Biochemist: The target is bis(5'-nucleosyl)-tetraphosphatase [asymmetrical] from Clostridia: MKYEISCGGVVFTRIEGKILYVIIKSLEGYYGFPKGHMEGNETEEQTALREIFEETGLKVKLLPGFKTIVEYPLPKKEGVTKRVIYFAAEYENQEITYQKEELHGVYLMTYEEAMDVFQFENNRRVLKKVNEFINNIKY

The starting nanobody, numbered sequentially along its chain, is: EVQLVESGGGLVQPGGSLTLSCAASGFTDSTYEQAWYRQAPGKKRELVAFINNGGRTIYMDSVKGRFTISRDNAKNSVYLQMNSLRAEDTAVYYCAAVEPSDEEISWGQGTLVTVSS

Folding the sequences together gives this model.
């Protein structure tokens, strides 16, 4: 079994006590999370931080104690499984920037708004896990 | 190699209906999600309708209530029923096989739908 590995994060912020998630929309029309392939000798965390910054302009803090993994077969690569490693990531007091040549947009959404627009079930599962984690941690 | 073949396009009057079909072959795994896109002249290709393996559907706002995507996994086929067609629906319609997380999309050749009186 061969793996193709990407890392990224479910990025959120708190505005007036309300959790809002950073959701990207691809040029192809799909809502999802920032992520991408590992480069050089990066750790999973380093890849996630770099990809989040590249796609959203945000410098985030990864939450300790959360990591979730999604796997699925790649349709054009027999015997290859895609593995995406997601962290939960928080930011505050930053402006989102993105390149319109690479993304249709980047949006702040509530949990319910994101769940309504996600096309892929894996994104819905990942967001549910993050939302449960961050609502159950005590500050 | 994944191959997608659309059919069912044509000329239709406003208010009319068409059914587009897409036959898929060459999948190494049946986990592909399926979609219809369209591209009008001079416009960007846009996602029209999406259906996942579990049957969940999502439509662009302008076609909700008029278009229906469906799939027949036994025939490896996906369909787009288009009702109440309008001039702005004129486009080349593309069948797509979409891997989870949108990292790879396989495209069909397209079928032209023209809505004109």
């Amino acid at each position: 079994m061969k793996y193709e590995i990407s890392c990224g994060g479910v990025v959120f912020t708190r505005i007036e006590g309300k959790i809002l998630y950073v959701i990207i929309k691809s040029l192809e029309g799909y809502y999802g999370f920032p992520k991408g392939h590992m480069e050089g000798n990066e750790t999973e965390e380093q890849t996630a931080l770099r990809e989040i910054f590249e796609e959203t302009g945000l410098k985030v803090k990864l939450l300790p104690g959360f990591k979730t993994i999604v796997e699925y077969p790649l349709p054009k690569k027999e015997g290859v499984t895609k593995r995406v490693i997601y962290f939960a990531a928080e930011y505050e007091n930053q402006e989102i920037t993105y390149q319109k040549e690479e993304l249709h947009g980047v949006y702040l959404m509530t949990y319910e708004e994101a769940m309504d627009v996600f096309q892929f079930e894996n994104n819905r599962r990942v967001l549910k896990k993050v939302n449960e984690f961050i609502n159950n941690i005590k500050y | 190699e994944v191959q997608l073949v659309e059919s069912g396009g044509g000329l239709v009057q406003p208010g009319g209906s068409l059914t587009l079909s897409c036959a898929a072959s060459g999948f190494t795994d049946s986990t592909y999600e399926q979609a219809w896109y369209r591209q009008a002249p001079g416009k960007k290709r846009e996602l029209v309708a999406f259906i996942n393996n579990g049957g969940r559907t999502i439509y662009m706002d302008s076609v909700k209530g008029r278009f229906t995507i469906s799939r027949d996994n036994a025939k490896n086929s996906v369909y787009l029923q288009m009702n109440s067609l309008r001039a702005e629906d004129t486009a080349v319609y593309y069948c797509a096989a979409v891997e989870p997380s949108d990292e790879e999309i396989s495209w069909g050749q397209g079928t032209l739908v023209t809505v004109s009186s």

Structural biologist: All structures and binding changes here are computed predictions, with no measurement to confirm them.

Biochemist: Is Ala35Leu expected to increase the binder's affinity for the target?

Structural biologist: No, a large decrease is expected. Ala35, in the binder's CDR1, only grazes the target's Tyr30, and with leucine there the complex cannot be modelled reliably. I infer that there is too little room for a larger side chain. The starting design remains our reference.

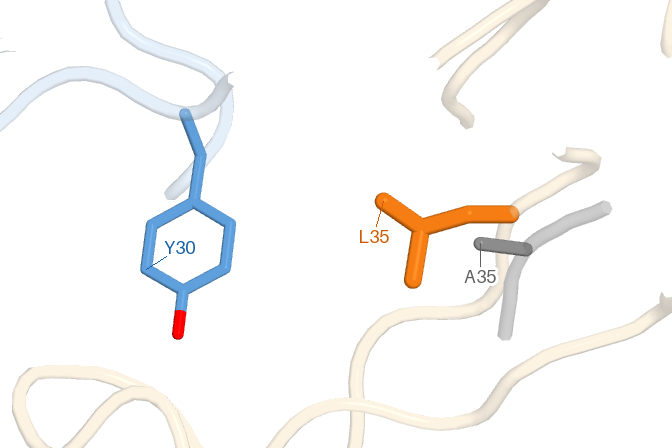
Ala35Leu beside target Tyr30, with the old side chain in gray, the new one in orange and the target's residues in blue. These views use one predicted model apiece and draw its polar contacts as dashes; the description keeps to bonds found in a majority of the models.

Biochemist: Which direction does the affinity move with Phe50Leu?

Structural biologist: Sharply downward, in the prediction. Phe50 in CDR2 lies against the target's Tyr30, Gln119 and Phe120, whereas the leucine design finds no dependable placement. Leucine is still hydrophobic, so this patch probably needs the broad, flat surface of a ring. Phe50 stays.

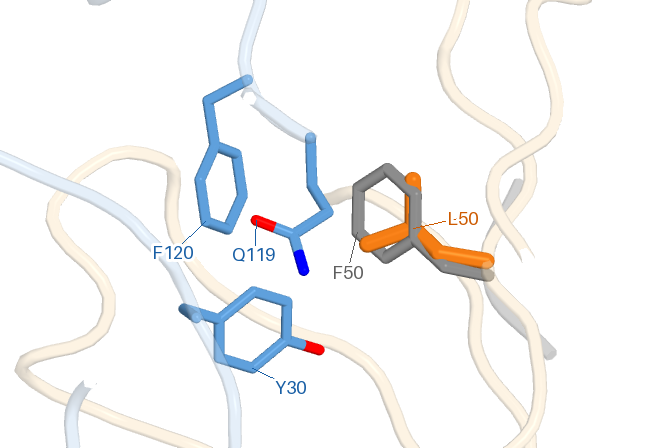
Phe50Leu with target Tyr30, Gln119 and Phe120.

Biochemist: Asn52His + Arg56Ile would impair recognition of the target. True?

Structural biologist: True, recognition is predicted to suffer badly. In CDR2, Asn52 brushes the target's Gln119 and Glu121, while Arg56 hydrogen-bonds to the backbone of target Asp116 and Phe118, despite the like charge of target Arg124 nearby. The double replacement gives no trustworthy complex and is dropped. Isoleucine's side chain cannot make those bonds, which may matter, but neither change can be blamed separately.

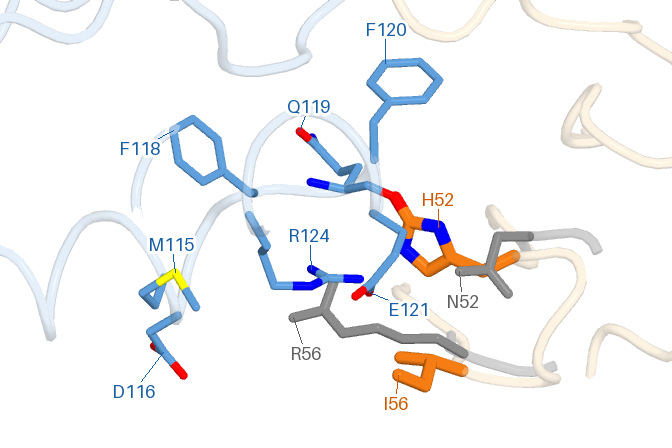
Asn52His + Arg56Ile with target residues including Asp116, Phe118, Gln119, Glu121 and Arg124.

Biochemist: If Ile105Leu goes into the binder, is the complex more or less stable?

Structural biologist: Less stable, as modelled. Ile105 in CDR3 rests against the target's Glu28. Leucine keeps that contact and adds a hydrogen bond from its backbone to target Lys76, so the contacts do not explain the decline. The reference keeps isoleucine.

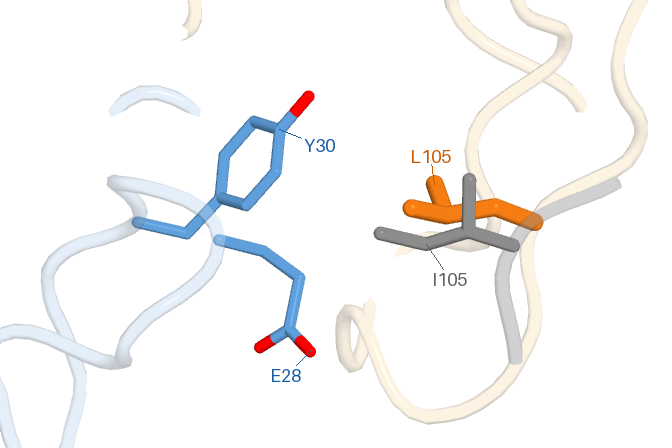
Ile105Leu with target Glu28 and Tyr30.

Biochemist: With Val98Ala, would the binder hold the target more firmly?

Structural biologist: No, it is predicted to hold far less firmly. Val98 in CDR3 nestles against the target's Tyr30 and Phe120, and with alanine no convincing arrangement emerges. Removing two methyl groups plausibly leaves a gap beside those rings, so valine is retained.

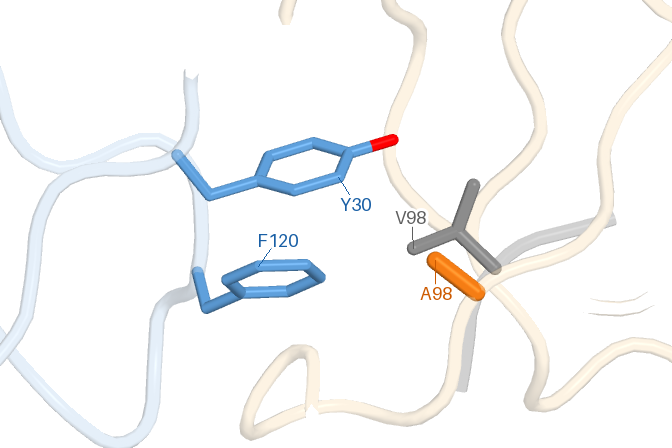
Val98Ala with target Tyr30 and Phe120.

Biochemist: Say we engineer in Tyr32Leu. Gain, loss, or no real change in binding?

Structural biologist: No real change is expected. Tyr32 in CDR1 leans on the target's Pro75, and leucine does the same. A nonpolar surface seems sufficient against this proline, with no need for the aromatic ring or its hydroxyl. The reference is unchanged.

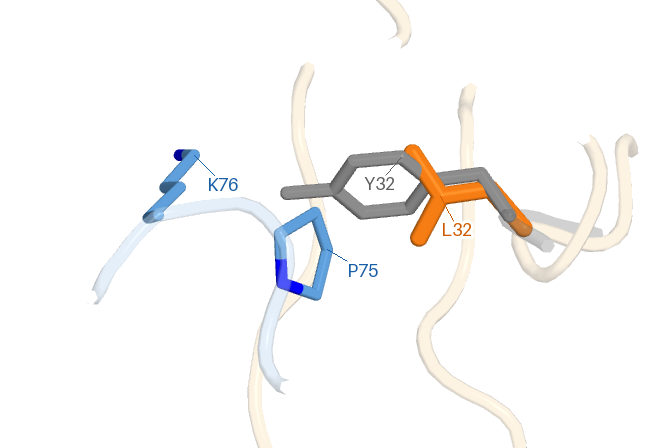
Tyr32Leu with target Pro75 and Lys76.

Biochemist: Is Ile58Gln expected to increase affinity?

Structural biologist: Yes, an increase is expected. Ile58 in CDR2 sits against the target's Gln119. Glutamine preserves that packing and adds hydrogen bonds to Gln119 and the backbone of target Val117, although binder Arg56 loses its bond to the backbone of target Phe118. An amide, able to donate and accept hydrogen bonds, apparently suits this polar spot better than a hydrocarbon. This design becomes the reference.

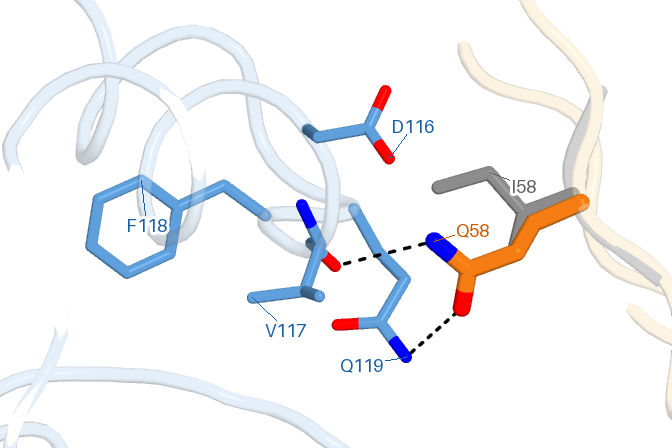
Ile58Gln with target Asp116, Val117, Phe118 and Gln119.

Biochemist: Which way does affinity move with Glu99Arg?

Structural biologist: The predicted move is steeply downward. In the current reference, Glu99 in CDR3 contacts the target's Tyr72, but the arginine design cannot be placed with any certainty. The target's Lys76 and Lys77 are in the vicinity, so a positive charge may be unwelcome, though bulk could also be responsible. Glu99 stays.

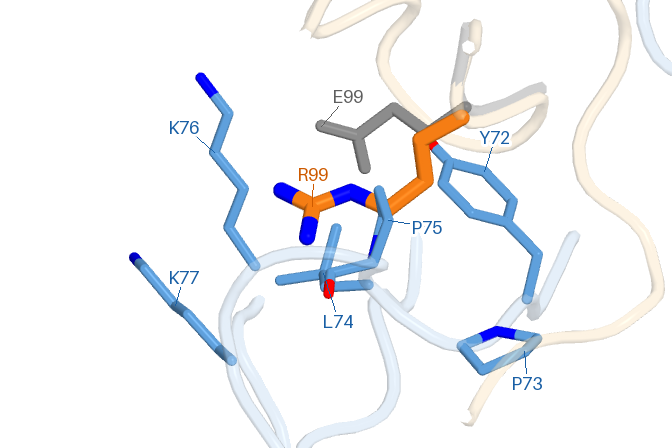
Glu99Arg laid onto the earlier design's pose, with the target stretch from Tyr72 to Lys77.

Biochemist: Ser101Ile would impair recognition. True?

Structural biologist: Not true; recognition is predicted to improve. Ser101 in CDR3 touches the target's Tyr72 and hydrogen-bonds through its own backbone to target Lys35. Isoleucine keeps both interactions and also packs against target Lys35, Val84 and Asn122, suggesting that it fills space serine leaves empty.

Its neighbors adjust too. Binder Pro100 meets target Phe120, and binder Asp102 gains a backbone hydrogen bond to Tyr72 while coming close to the target's similarly charged Glu4. Ile101 joins Gln58 in the reference.

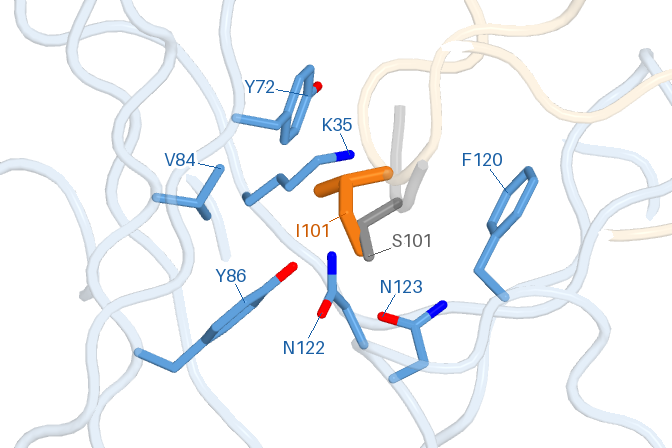
Ser101Ile with target residues including Lys35, Tyr72, Val84 and Asn122.

Biochemist: If Phe50Asn goes in, is the complex more or less stable?

Structural biologist: Much less stable, by prediction. Where Phe50 covers the target's Tyr30, Gln119 and Phe120, asparagine only skims the first two. The binder's framework Tyr37 also loses its hydrogen bond and packing with Tyr30, and binder Glu99 leaves target Pro75, though binder Arg56 gains contact with target Arg124. Both a polar and an aliphatic replacement fare poorly here, which strengthens the case for the ring. The reference keeps it.

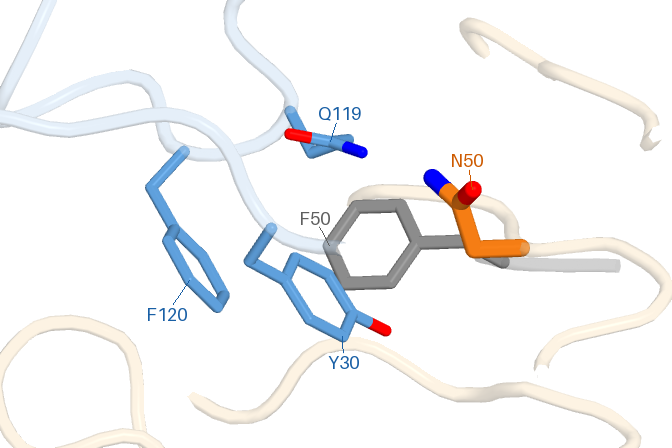
Phe50Asn with target Tyr30, Gln119 and Phe120.

Biochemist: Would the binder hold on more firmly with Glu33Tyr?

Structural biologist: No, less firmly, according to the model. Either side chain at this CDR1 position lies against the target's Phe120. Elsewhere, binder Thr31 gains contact with target Tyr72, but CDR3 gives up the packing of Glu99 on target Pro75, that of Ile101 on target Lys35, and the backbone hydrogen bond from Pro100 to Tyr72. The larger ring may unsettle that loop. This design is set aside.

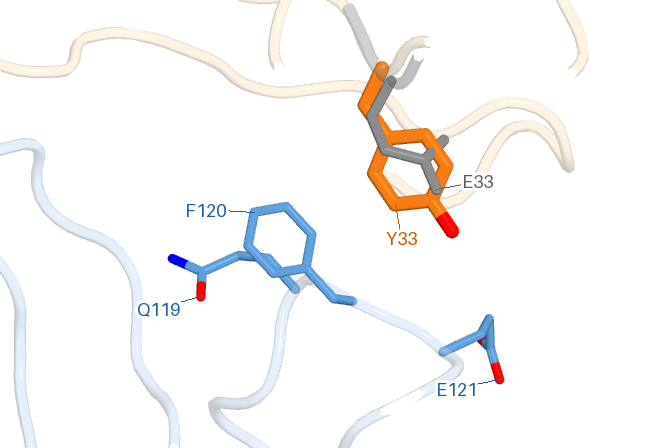
Glu33Tyr with target Gln119, Phe120 and Glu121.

Biochemist: Say we engineer in Glu33Tyr + Asp102Ser. Gain, loss, or no real change?

Structural biologist: A predicted gain. Tyr33 meets the target's Phe120, as glutamate does. Asp102 in CDR3 forms salt bridges with target Lys35 and Lys82 and a backbone hydrogen bond to target Tyr72, but sits near the negative charge of target Glu4. Serine instead tucks against target Tyr72 and Pro75, and the binder shifts its position.

Binder Tyr37 and Glu104 gain packing on target Glu28 and Lys76, respectively, while binder Tyr32, Leu47 and Phe50 lose theirs on Pro75, Tyr30 and Phe120. Since Glu33Tyr alone does worse, Asp102Ser makes the difference in this background, perhaps because a small, neutral residue lets the loop settle differently. Whether serine would help without tyrosine is unknown. Both enter the reference.

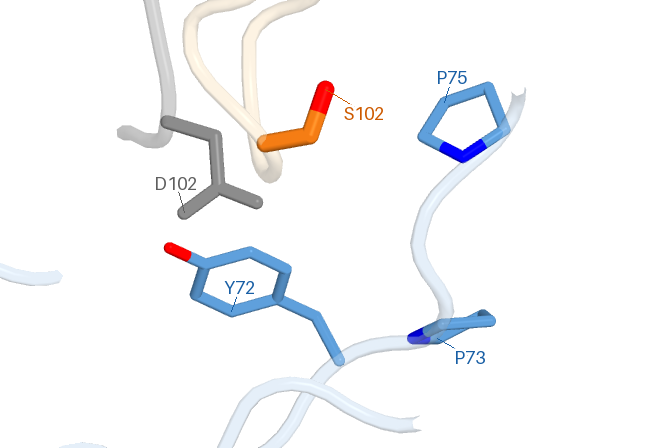
Asp102Ser with target Tyr72, Pro73 and Pro75, with the old binder laid onto the new pose.

Biochemist: Is Glu103Leu expected to increase affinity?

Structural biologist: No, a large decrease is expected. In the shifted arrangement, Glu103 in CDR3 lies against the target's Phe120. Leucine might seem a natural partner for that ring, yet the design yields no credible complex. The contact alone does not explain this, and glutamate stays.

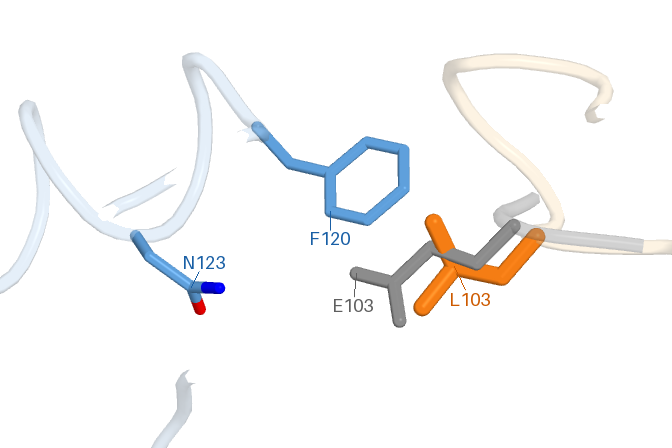
Glu103Leu with target Phe120 and Asn123.

Biochemist: Which direction does affinity move with Ser102Thr?

Structural biologist: It is predicted to stay about where it is. Binder Ser102 touches the target's Tyr72 and Pro75, while threonine keeps only the Tyr72 contact. Either small, neutral hydroxyl side chain appears acceptable, and the reference retains serine.

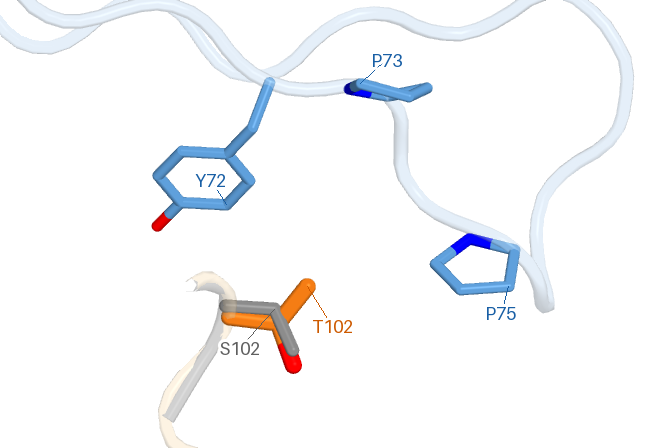
Ser102Thr with target Tyr72, Pro73 and Pro75.

Biochemist: Ile101Val would impair recognition. True?

Structural biologist: Not true; predicted recognition holds roughly steady. Since the shift, binder Ile101 packs only against the target's Tyr72, and valine does likewise. One carbon fewer seems to cost little when a branched, nonpolar side chain still reaches the ring. Isoleucine stays.

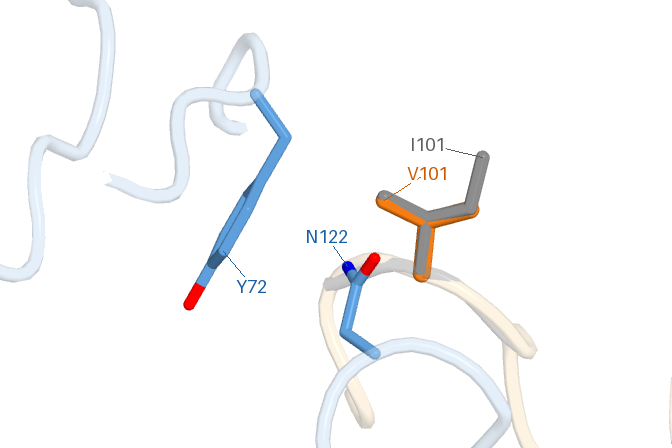
Ile101Val with target Tyr72 and Asn122.

Biochemist: Which design comes out best overall?

Structural biologist: The one carrying Glu33Tyr + Ile58Gln + Ser101Ile + Asp102Ser. It is predicted to bind far better than the start, and its interface is modelled with confidence. Its sequence is: EVQLVESGGGLVQPGGSLTLSCAASGFTDSTYYQAWYRQAPGKKRELVAFINNGGRTQYMDSVKGRFTISRDNAKNSVYLQMNSLRAEDTAVYYCAAVEPISEEISWGQGTLVTVSS

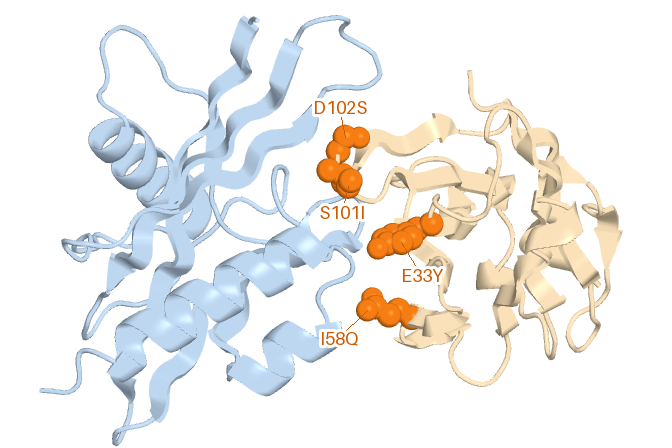
The whole final complex, with the target in pale blue, the binder in pale orange and the side chains that differ from the start as orange spheres.

Biochemist: What does this target want from a binder?

Structural biologist: The predictions favor close packing around the target's aromatic Tyr30, Tyr72 and Phe120, supported by hydrogen bonds. On the binder, that means an aromatic ring at position 50, valine at 98, and a branched hydrophobic residue, isoleucine or valine, at 101. They favor glutamine at 58 to bond with target Val117 and Gln119, and serine or threonine at 102 alongside Tyr33. Binder Tyr37 and Arg56 supply further hydrogen bonds to the target's backbone, though neither is varied alone.

They disfavor leucine at 35, smaller side chains at 50 or 98, arginine at 99, Asn52His + Arg56Ile, and Tyr33 while Asp102 remains. Hydrophobicity alone is a poor guide, since the predictions also prefer Glu103 and Ile105 to leucine at either position.